A nanobody against a LytTR family domain of Enterococcus cecorum

An arginine, lying between an aspartate and a glutamine where a loop ran into a strand, was the landmark of this binding site. It belonged to a LytTR family DNA-binding domain-containing protein from Enterococcus cecorum, and the binder was a nanobody of 118 residues. The structures and outcomes described here were all predictions, with no experimental measurement behind them.

Target sequence: GLKEKEKVRIDLKDIQRIYSANKQVFCMVNGQEYQLLERLYQLQEKLPNSFVQISRTEMIQIQAVNKLAITRSGIIEIIFKDRQKTSASRRYLKKVKEVLEHA

Starting nanobody: EVQLVESGGGLVQPGGSLRLSCAASGYTFSDYVFGWYRQAPGKGREFVAAIDDDGDPSYADSVKGRFTISRDNSKNTVYLQMNSLRAEDTAVYYCAAVKDSYRPWDYWGQGTQVTVSS

Folding the sequences together gives this model.
Amino acid sequence: GLKEKEKVRIDLKDIQRIYSANKQVFCMVNGQEYQLLERLYQLQEKLPNSFVQISRTEMIQIQAVNKLAITRSGIIEIIFKDRQKTSASRRYLKKVKEVLEHA
Amino acid sequence: EVQLVESGGGLVQPGGSLRLSCAASGYTFSDYVFGWYRQAPGKGREFVAAIDDDGDPSYADSVKGRFTISRDNSKNTVYLQMNSLRAEDTAVYYCAAVKDSYRPWDYWGQGTQVTVSS
Repeated sequence: GLKEKEKVRIDLKDIQRIYSANKQVFCMVNGQEYQLLERLYQLQEKLPNSFVQISRTEMIQIQAVNKLAITRSGIIEIIFKDRQKTSASRRYLKKVKEVLEHA
Repeated sequence: EVQLVESGGGLVQPGGSLRLSCAASGYTFSDYVFGWYRQAPGKGREFVAAIDDDGDPSYADSVKGRFTISRDNSKNTVYLQMNSLRAEDTAVYYCAAVKDSYRPWDYWGQGTQVTVSS
């Protein structure tokens, strides 16, 4: 699992999202946000193939995804099983679609 | 700014039913997405059910077919109807709310205890 600032051990299978904001790295686990000690590029190297990068600043857990939707503006919206959302940037769309098709 | 108060928990026998309520106070209830999470002793919090601002529900696999989430915008209340209760459903149930689904849940209630025991 990943190490969290408040000494909480996090099981990788429970992670929905990992993202950077304000020079800090966070993850979403069962509706709660935790700050991680690792940098995003370090996580990109060590996380299993169940995670896919969706933008420069965000990775998601493939198994947490419920569906994809395309907005009227052409943005790919990722909808998780708990109805929370994120979006993939255009640069990552081909890989994201490919990975989620085979998941 | 938004307060969530859960109610309706209690002690019930296996196979029984309970209806949980989450009363929301504050501005613009109809714009919010609501969720129910639960936490059993010694375990992490887990997703149970969610309902978006259009009224579309979703459920954890462990509760599908037994639990129903609904909302009544005129009463500013979200419900969780729990049928065919099992011992593993024993937990504190928390209501959560967010206006922007791209953000973490903004508001959480204090929880209501559900105990399923013979």

Residues were numbered sequentially along each chain, rather than by an antibody scheme. In the starting model the arginine, target R83, formed a salt bridge with binder D52 and lay against binder A50 and S58, all in CDR2. The nanobody's framework residues Y37, R45, F47 and W108 covered the target loops at N30–G31 and K81–D82, while CDR3 reached across the neighbouring strands. Each step introduced mutations into the template, meaning the best design so far, and was judged against it.

Step 1. D56N replaced a CDR2 aspartate that only grazed target R83. With this mutation, the predicted hold on the target was essentially unchanged. The asparagine grazed R83 in the same way, which suggested that a negative charge at this edge of the interface contributed little. The starting design remained the template.

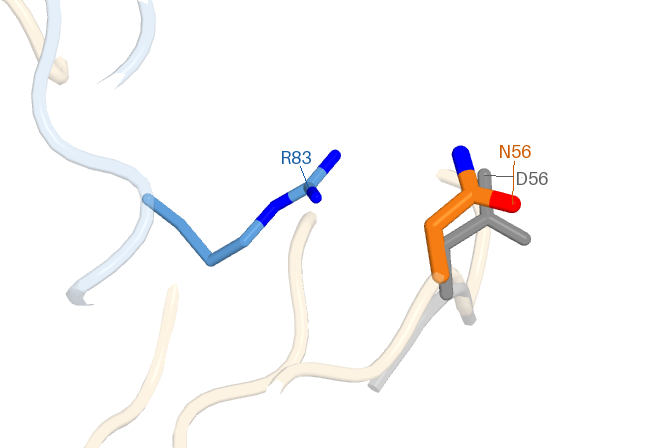
Binder mutation D56N beside target R83, with the old side chain in gray, the new one in orange and target residues in blue. These views use one predicted model apiece and draw its polar contacts as dashes; only those that persist from model to model count as bonds in the text.

Step 2. D56K/Y102T changed the same aspartate and a CDR3 tyrosine, which lay against target E77, K85 and T86, hydrogen-bonded to E77 and bound R17 through its backbone. The pair left predicted binding about where it was, and was not retained. Binder T102 kept the R17 bond and the K85 contact but gave up E77 and T86, while binder K56 came near the like charge of target K67. Packing of binder Y37 on target G31, and of binder W105 on target Q84, also disappeared. The contacts did not explain why these losses cost so little.

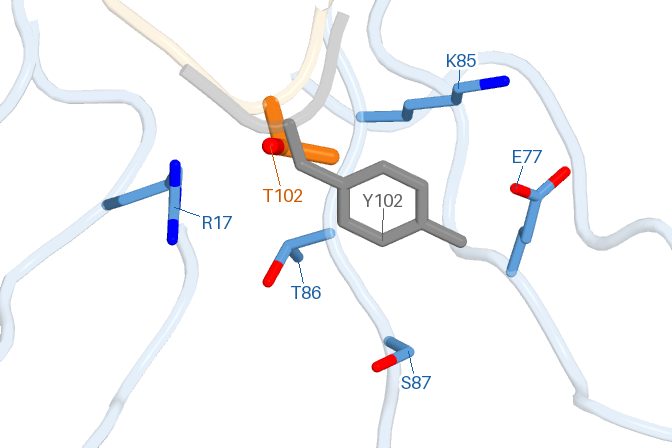
Binder mutation Y102T with target R17, E77, K85, T86 and S87.

Step 3. A50R/Y102F enlarged a CDR2 alanine that rested on target D82 and R83, and removed the tyrosine hydroxyl available to target E77. Should the binder carry both mutations, the prediction was that its affinity would fall steeply. No reliable bound arrangement emerged. Since position 102 had just tolerated a more drastic change, suspicion fell on the long, positive side chain introduced beside target R83, although neither mutation was tested alone.

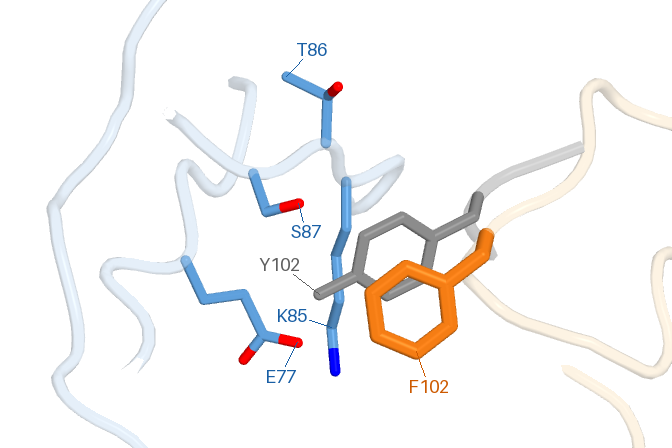
Binder mutation Y102F, laid onto the template's pose, with target E77, K85, T86 and S87.

Step 4. S58K replaced a CDR2 serine that hydrogen-bonded to the backbone of target K81 and touched R83. What it did to the binder was to lower the computed affinity sharply, leaving no credible pose. Lysine probably could not reproduce the short reach of the hydroxyl, and it would have brought a positive charge close to two basic target residues.

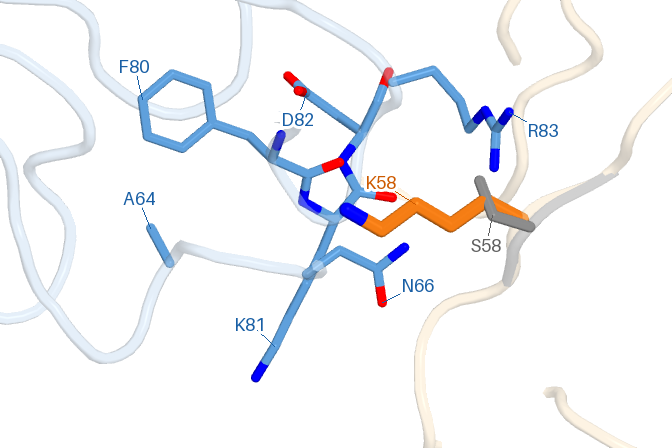
Binder mutation S58K, laid onto the template's pose, with target residues including N66, F80, K81, D82 and R83.

Step 5. A50P/S101D/R103Y altered the alanine on target D82 and R83, together with two CDR3 residues. Binder S101 lay against target K85 and shared a backbone-to-backbone hydrogen bond with it, whereas binder R103 merely brushed target Q84. The predicted verdict was strongly destabilizing for binding, and the variant could not be placed with confidence. Proline might have distorted the strand carrying position 50, but the three effects could not be separated.

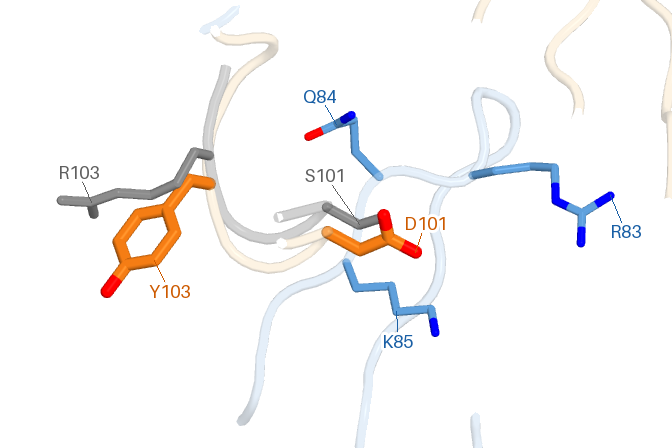
Binder mutations S101D/R103Y with target R83, Q84 and K85.

Step 6. V33W put the largest side chain in place of a CDR1 valine that had only marginal contact with target R83. With this mutation, the modelled hold loosened greatly, and no dependable complex was obtained. The indole probably crowded R83 or the binder residues around it. A position with little contact did not necessarily have room to spare.

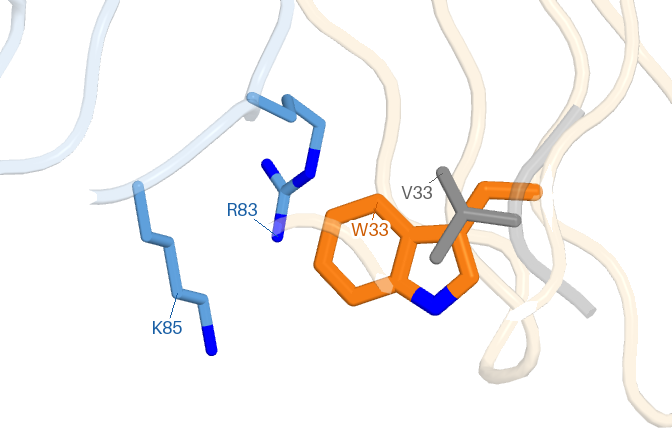
Binder mutation V33W with target R83 and K85.

Step 7. S101L/Y102W/P104L enlarged three CDR3 residues: the serine paired with target K85, the tyrosine on target E77, K85 and T86, and a proline resting on target M28 and E33. The combination severely weakened predicted binding. Without a trustworthy pose, the cause remained uncertain. Added bulk against the target's strands and loss of the proline's restraint on the loop were both plausible.

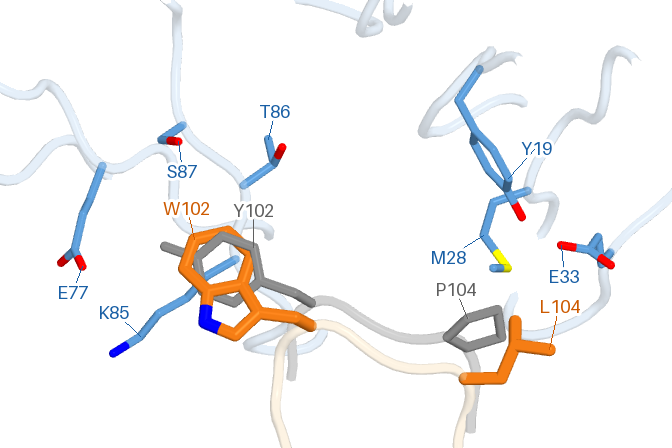
Binder mutations Y102W/P104L with target residues including M28, E33, E77, K85 and T86.

Step 8. R103S/P104G shortened the arginine that brushed target Q84 and removed the ring lying on target M28 and E33. Were the binder to carry this pair, its affinity was expected to drop a long way. The model settled on no convincing arrangement. Glycine would have both surrendered the proline's packing and loosened the loop, making it the likelier cause, though the serine could have contributed.

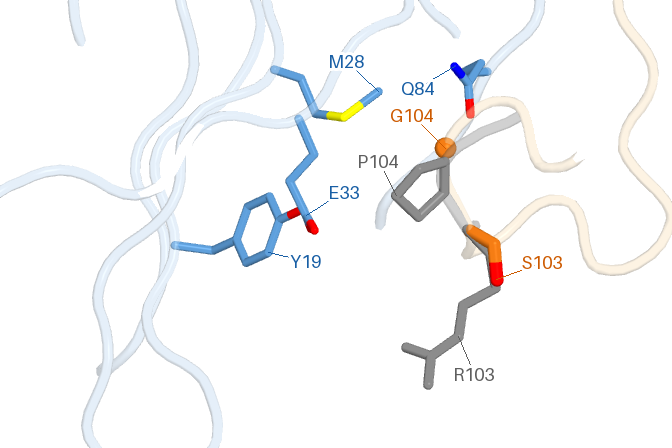
Binder mutations R103S/P104G, laid onto the template's pose, with target Y19, M28, E33 and Q84.

Step 9. A50W changed only the alanine against target D82 and R83. Its effect was a large reduction in predicted affinity, with no secure placement of the nanobody. Here the loss could be assigned to position 50 itself. The methyl group apparently occupied a space too tight for an indole, a reading also consistent with the earlier arginine and proline variants.

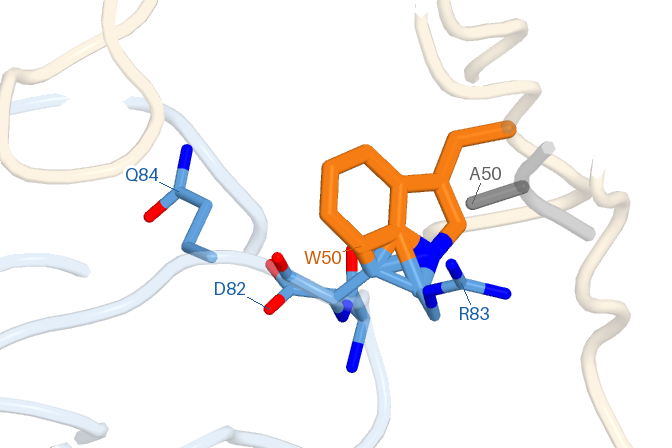
Binder mutation A50W with target D82, R83 and Q84.

Step 10. R103T/W105N replaced the arginine near target Q84 and a CDR3 tryptophan that lay on target G31 and Q84. The computed verdict was roughly neutral for binding, so the starting design stayed as the template. Binder N105 still touched G31, gained a backbone-to-backbone hydrogen bond with it and hydrogen-bonded to Q84, while binder T103 skimmed target M28 and Q84. The backbone at binder D56 and P57 bonded to target R83, and binder W108 reached target Q32, but binder Y37 left G31. New polar contacts may have offset the loss of the aromatic surface.

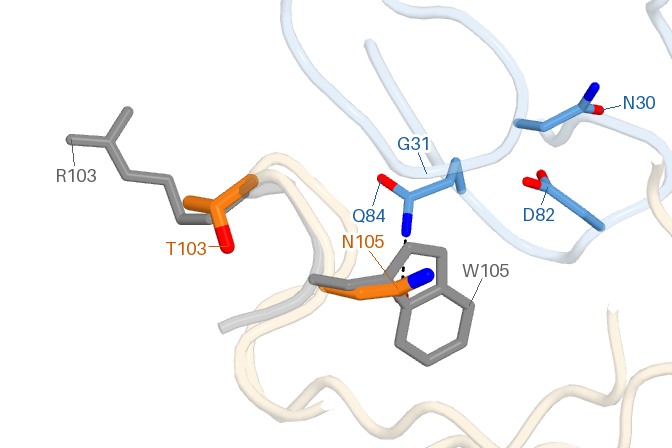
Binder mutations R103T/W105N with target N30, G31, D82 and Q84.

Step 11. D56N/R103K/W105Y combined changes to the two residues that grazed target R83 and Q84 with another replacement of the tryptophan on target G31 and Q84. With these mutations, the predicted hold tightened, and the variant became the template. Binder Y105 preserved both packing contacts, made the backbone-to-backbone bond with G31 and added a hydrogen bond to the backbone of target D82. Binder N56 and K103 stayed peripheral, W108 gained contact with target Q32, and S58 lost its packing on target R83. Tyrosine's combination of a ring and a hydroxyl offered a reasonable explanation, but the gain belonged to the three mutations together.

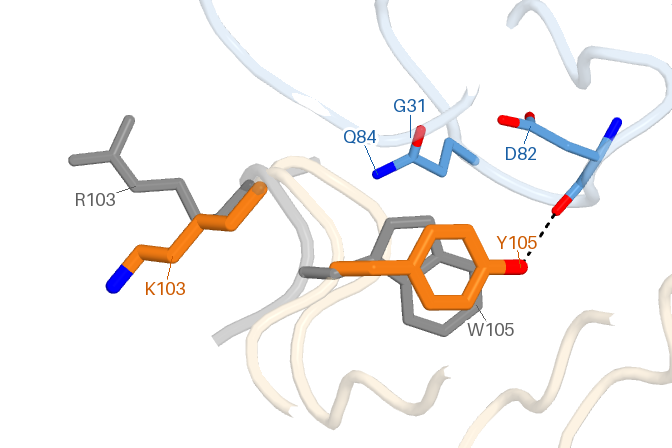
Binder mutations R103K/W105Y with target G31, D82 and Q84.

Step 12. V33T/D106E exchanged the valine at the margin of target R83 and a CDR3 aspartate with no persistent target contact. The pair strengthened predicted binding and was carried into the template. Binder T33 still only grazed R83, and E106 made no lasting contact, although binder Y105 now also lay against target D82. Threonine kept valine's size while adding polarity near a charged patch. The contacts gave little further explanation, and the benefit may have been indirect.

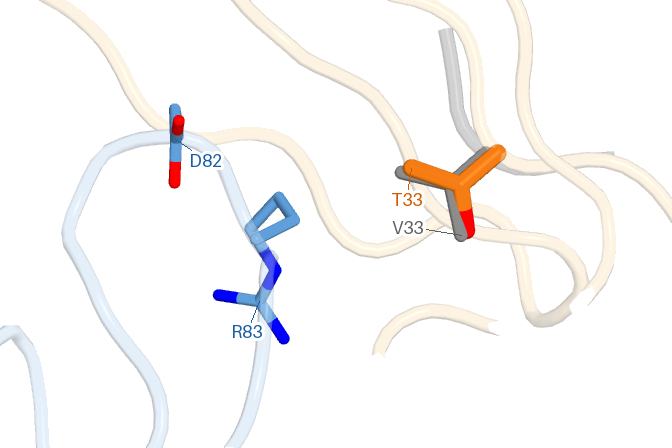
Binder mutation V33T with target D82 and R83.

Step 13. T33S/A50E/Y105W trimmed the threonine near target R83, put an acid in place of the alanine on D82 and R83, and exchanged the tyrosine on target G31, D82 and Q84 for tryptophan. Should the binder take on all three, its affinity was predicted to fall heavily. No well-defined complex resulted. Glutamate might have seemed a partner for R83, but it would also have faced D82 in an apparently confined space. Reversing W105Y could have added to the loss.

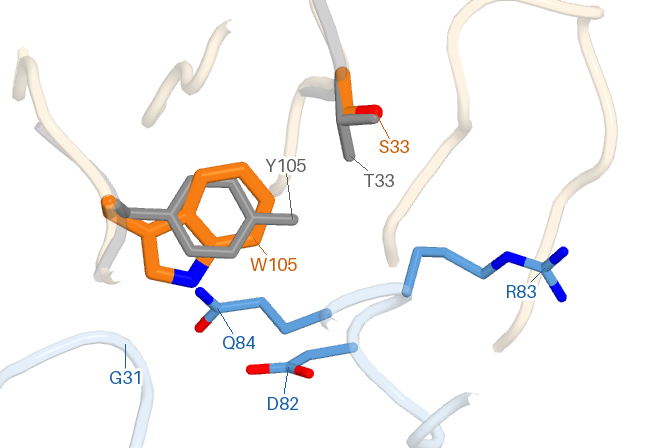
Binder mutations T33S/Y105W, laid onto the template's pose, with target G31, D82, R83 and Q84.

Step 14. N56D/S101V/Y102S restored the aspartate near target R83 and changed both the serine paired with target K85 and the tyrosine on target E77, K85 and T86. What this did was to lower the modelled affinity. Binder D56 remained marginal and V101 kept the serine's contacts, but S102 retained only its backbone bond to target R17. Lost packing at position 102 was a plausible cause. The threonine tolerated there in step 2 had at least still touched K85, though the accompanying mutations differed.

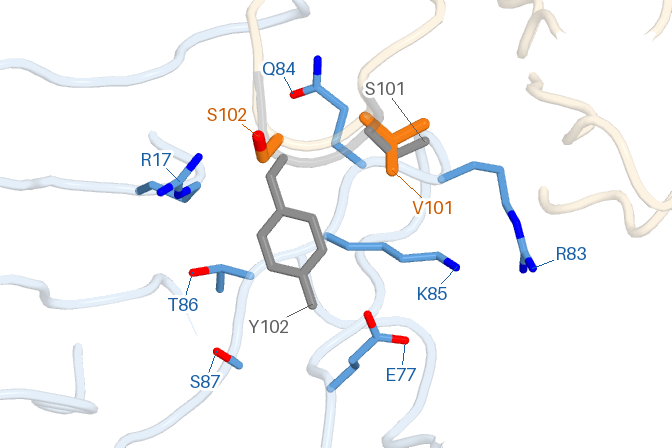
Binder mutations S101V/Y102S with target residues including R17, E77, K85 and T86.

Step 15. S101P placed a ring at the serine that lay against target K85 and bonded to its backbone. The predicted verdict was stabilizing for binding, and the mutation joined the template. Binder P101 preserved both interactions, presumably accepting the hydrogen bond through its carbonyl, since proline has no amide hydrogen. A backbone bond from binder K103 to target Q84 was lost. With no contact added, the improvement may have come from restraining CDR3 in its bound shape.

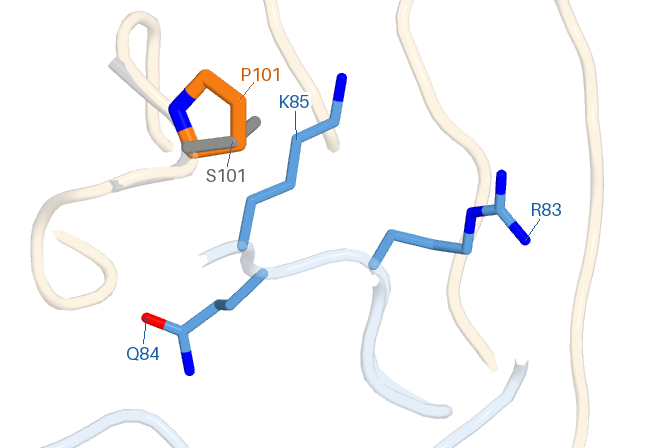
Binder mutation S101P with target R83, Q84 and K85.

Step 16. P57L replaced a CDR2 proline that scarcely met target R83. With this mutation, the computed hold loosened, and the template was kept. Leucine was equally peripheral, and binder K103 regained its bond to target Q84, but binder Y37 lost contact with target G31 and binder D61 lost a salt bridge to target K81. These scattered changes suggested that the proline helped to set the shape of CDR2 and the seating of the nanobody.

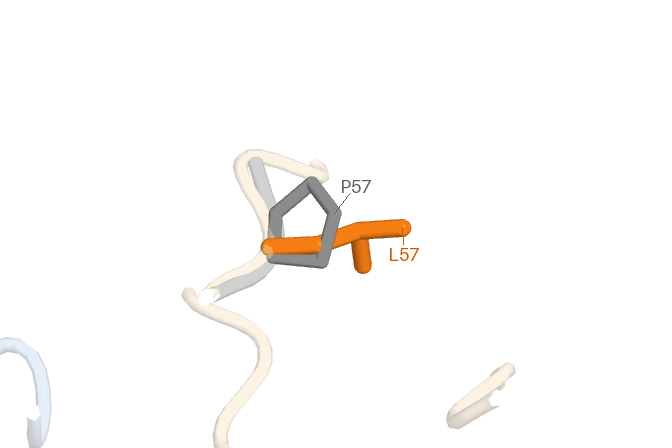
Binder mutation P57L, with no target residue close enough to be drawn.

Step 17. D52I/P104L removed the aspartate that was salt-bridged to target R83 and the proline on target M28. The pair greatly weakened predicted binding. Binder I52 still touched R83 but could not pair with its charge, and binder L104 lay on both M28 and E33. Binder N56 and P57 gained backbone bonds to R83, and S58 packed against it again. However, binder Y105 lost its bond and packing with target G31, and W108 left target Q32. The missing salt bridge and a shifted CDR3 probably outweighed the gains, in unknown proportions.

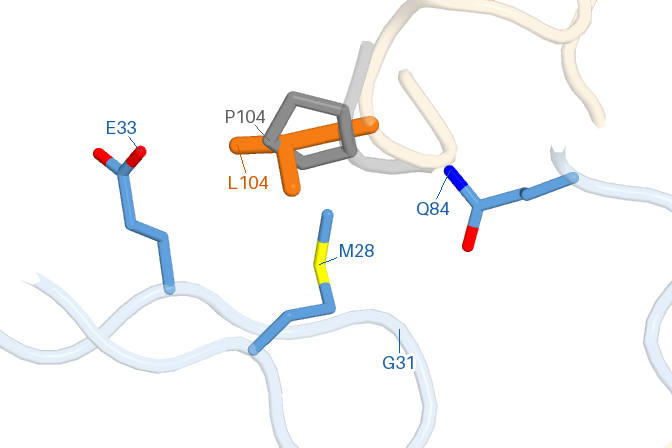
Binder mutation P104L with target M28, G31, E33 and Q84.

The best design was the template from step 15, carrying V33T/D56N/S101P/R103K/W105Y/D106E. It was predicted to bind far better than the starting nanobody, and its interface was modelled with moderate confidence.

Final nanobody: EVQLVESGGGLVQPGGSLRLSCAASGYTFSDYTFGWYRQAPGKGREFVAAIDDDGNPSYADSVKGRFTISRDNSKNTVYLQMNSLRAEDTAVYYCAAVKDPYKPYEYWGQGTQVTVSS

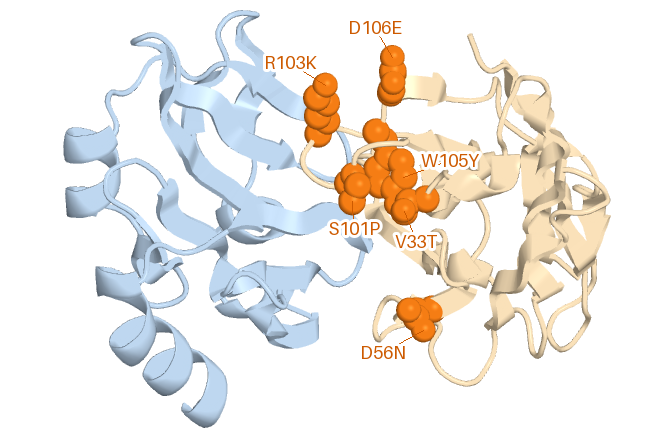
The final complex, with the target in pale blue, the binder in pale orange and side chains that differ from the start as orange spheres.

Around target K81, D82 and R83, the predictions favored compact binder side chains: alanine at 50, aspartate at 52 for the salt bridge, serine at 58 for the backbone of K81, and threonine at 33. The binder's framework supplied the surrounding support, with Y37, R45, F47 and W108 on target N30 to Q32, Y37 and F47 also on D82, and D61 paired with K81. These framework positions were never varied.

In CDR3, the predictions favored proline at 101 against target K85 and a tyrosine at 105 spanning target G31, D82 and Q84. Binder Y102 covered target E77, K85 and T86 and bonded to E77 and S87, though it was not indispensable. Binder positions 56 and 103 accepted several polar residues. The clearest things to avoid were bulk at 33 or 50, lysine at 58 and leucine in place of P57. Every variant lacking P104 or D52 also had much weaker predicted binding, although neither residue was changed alone.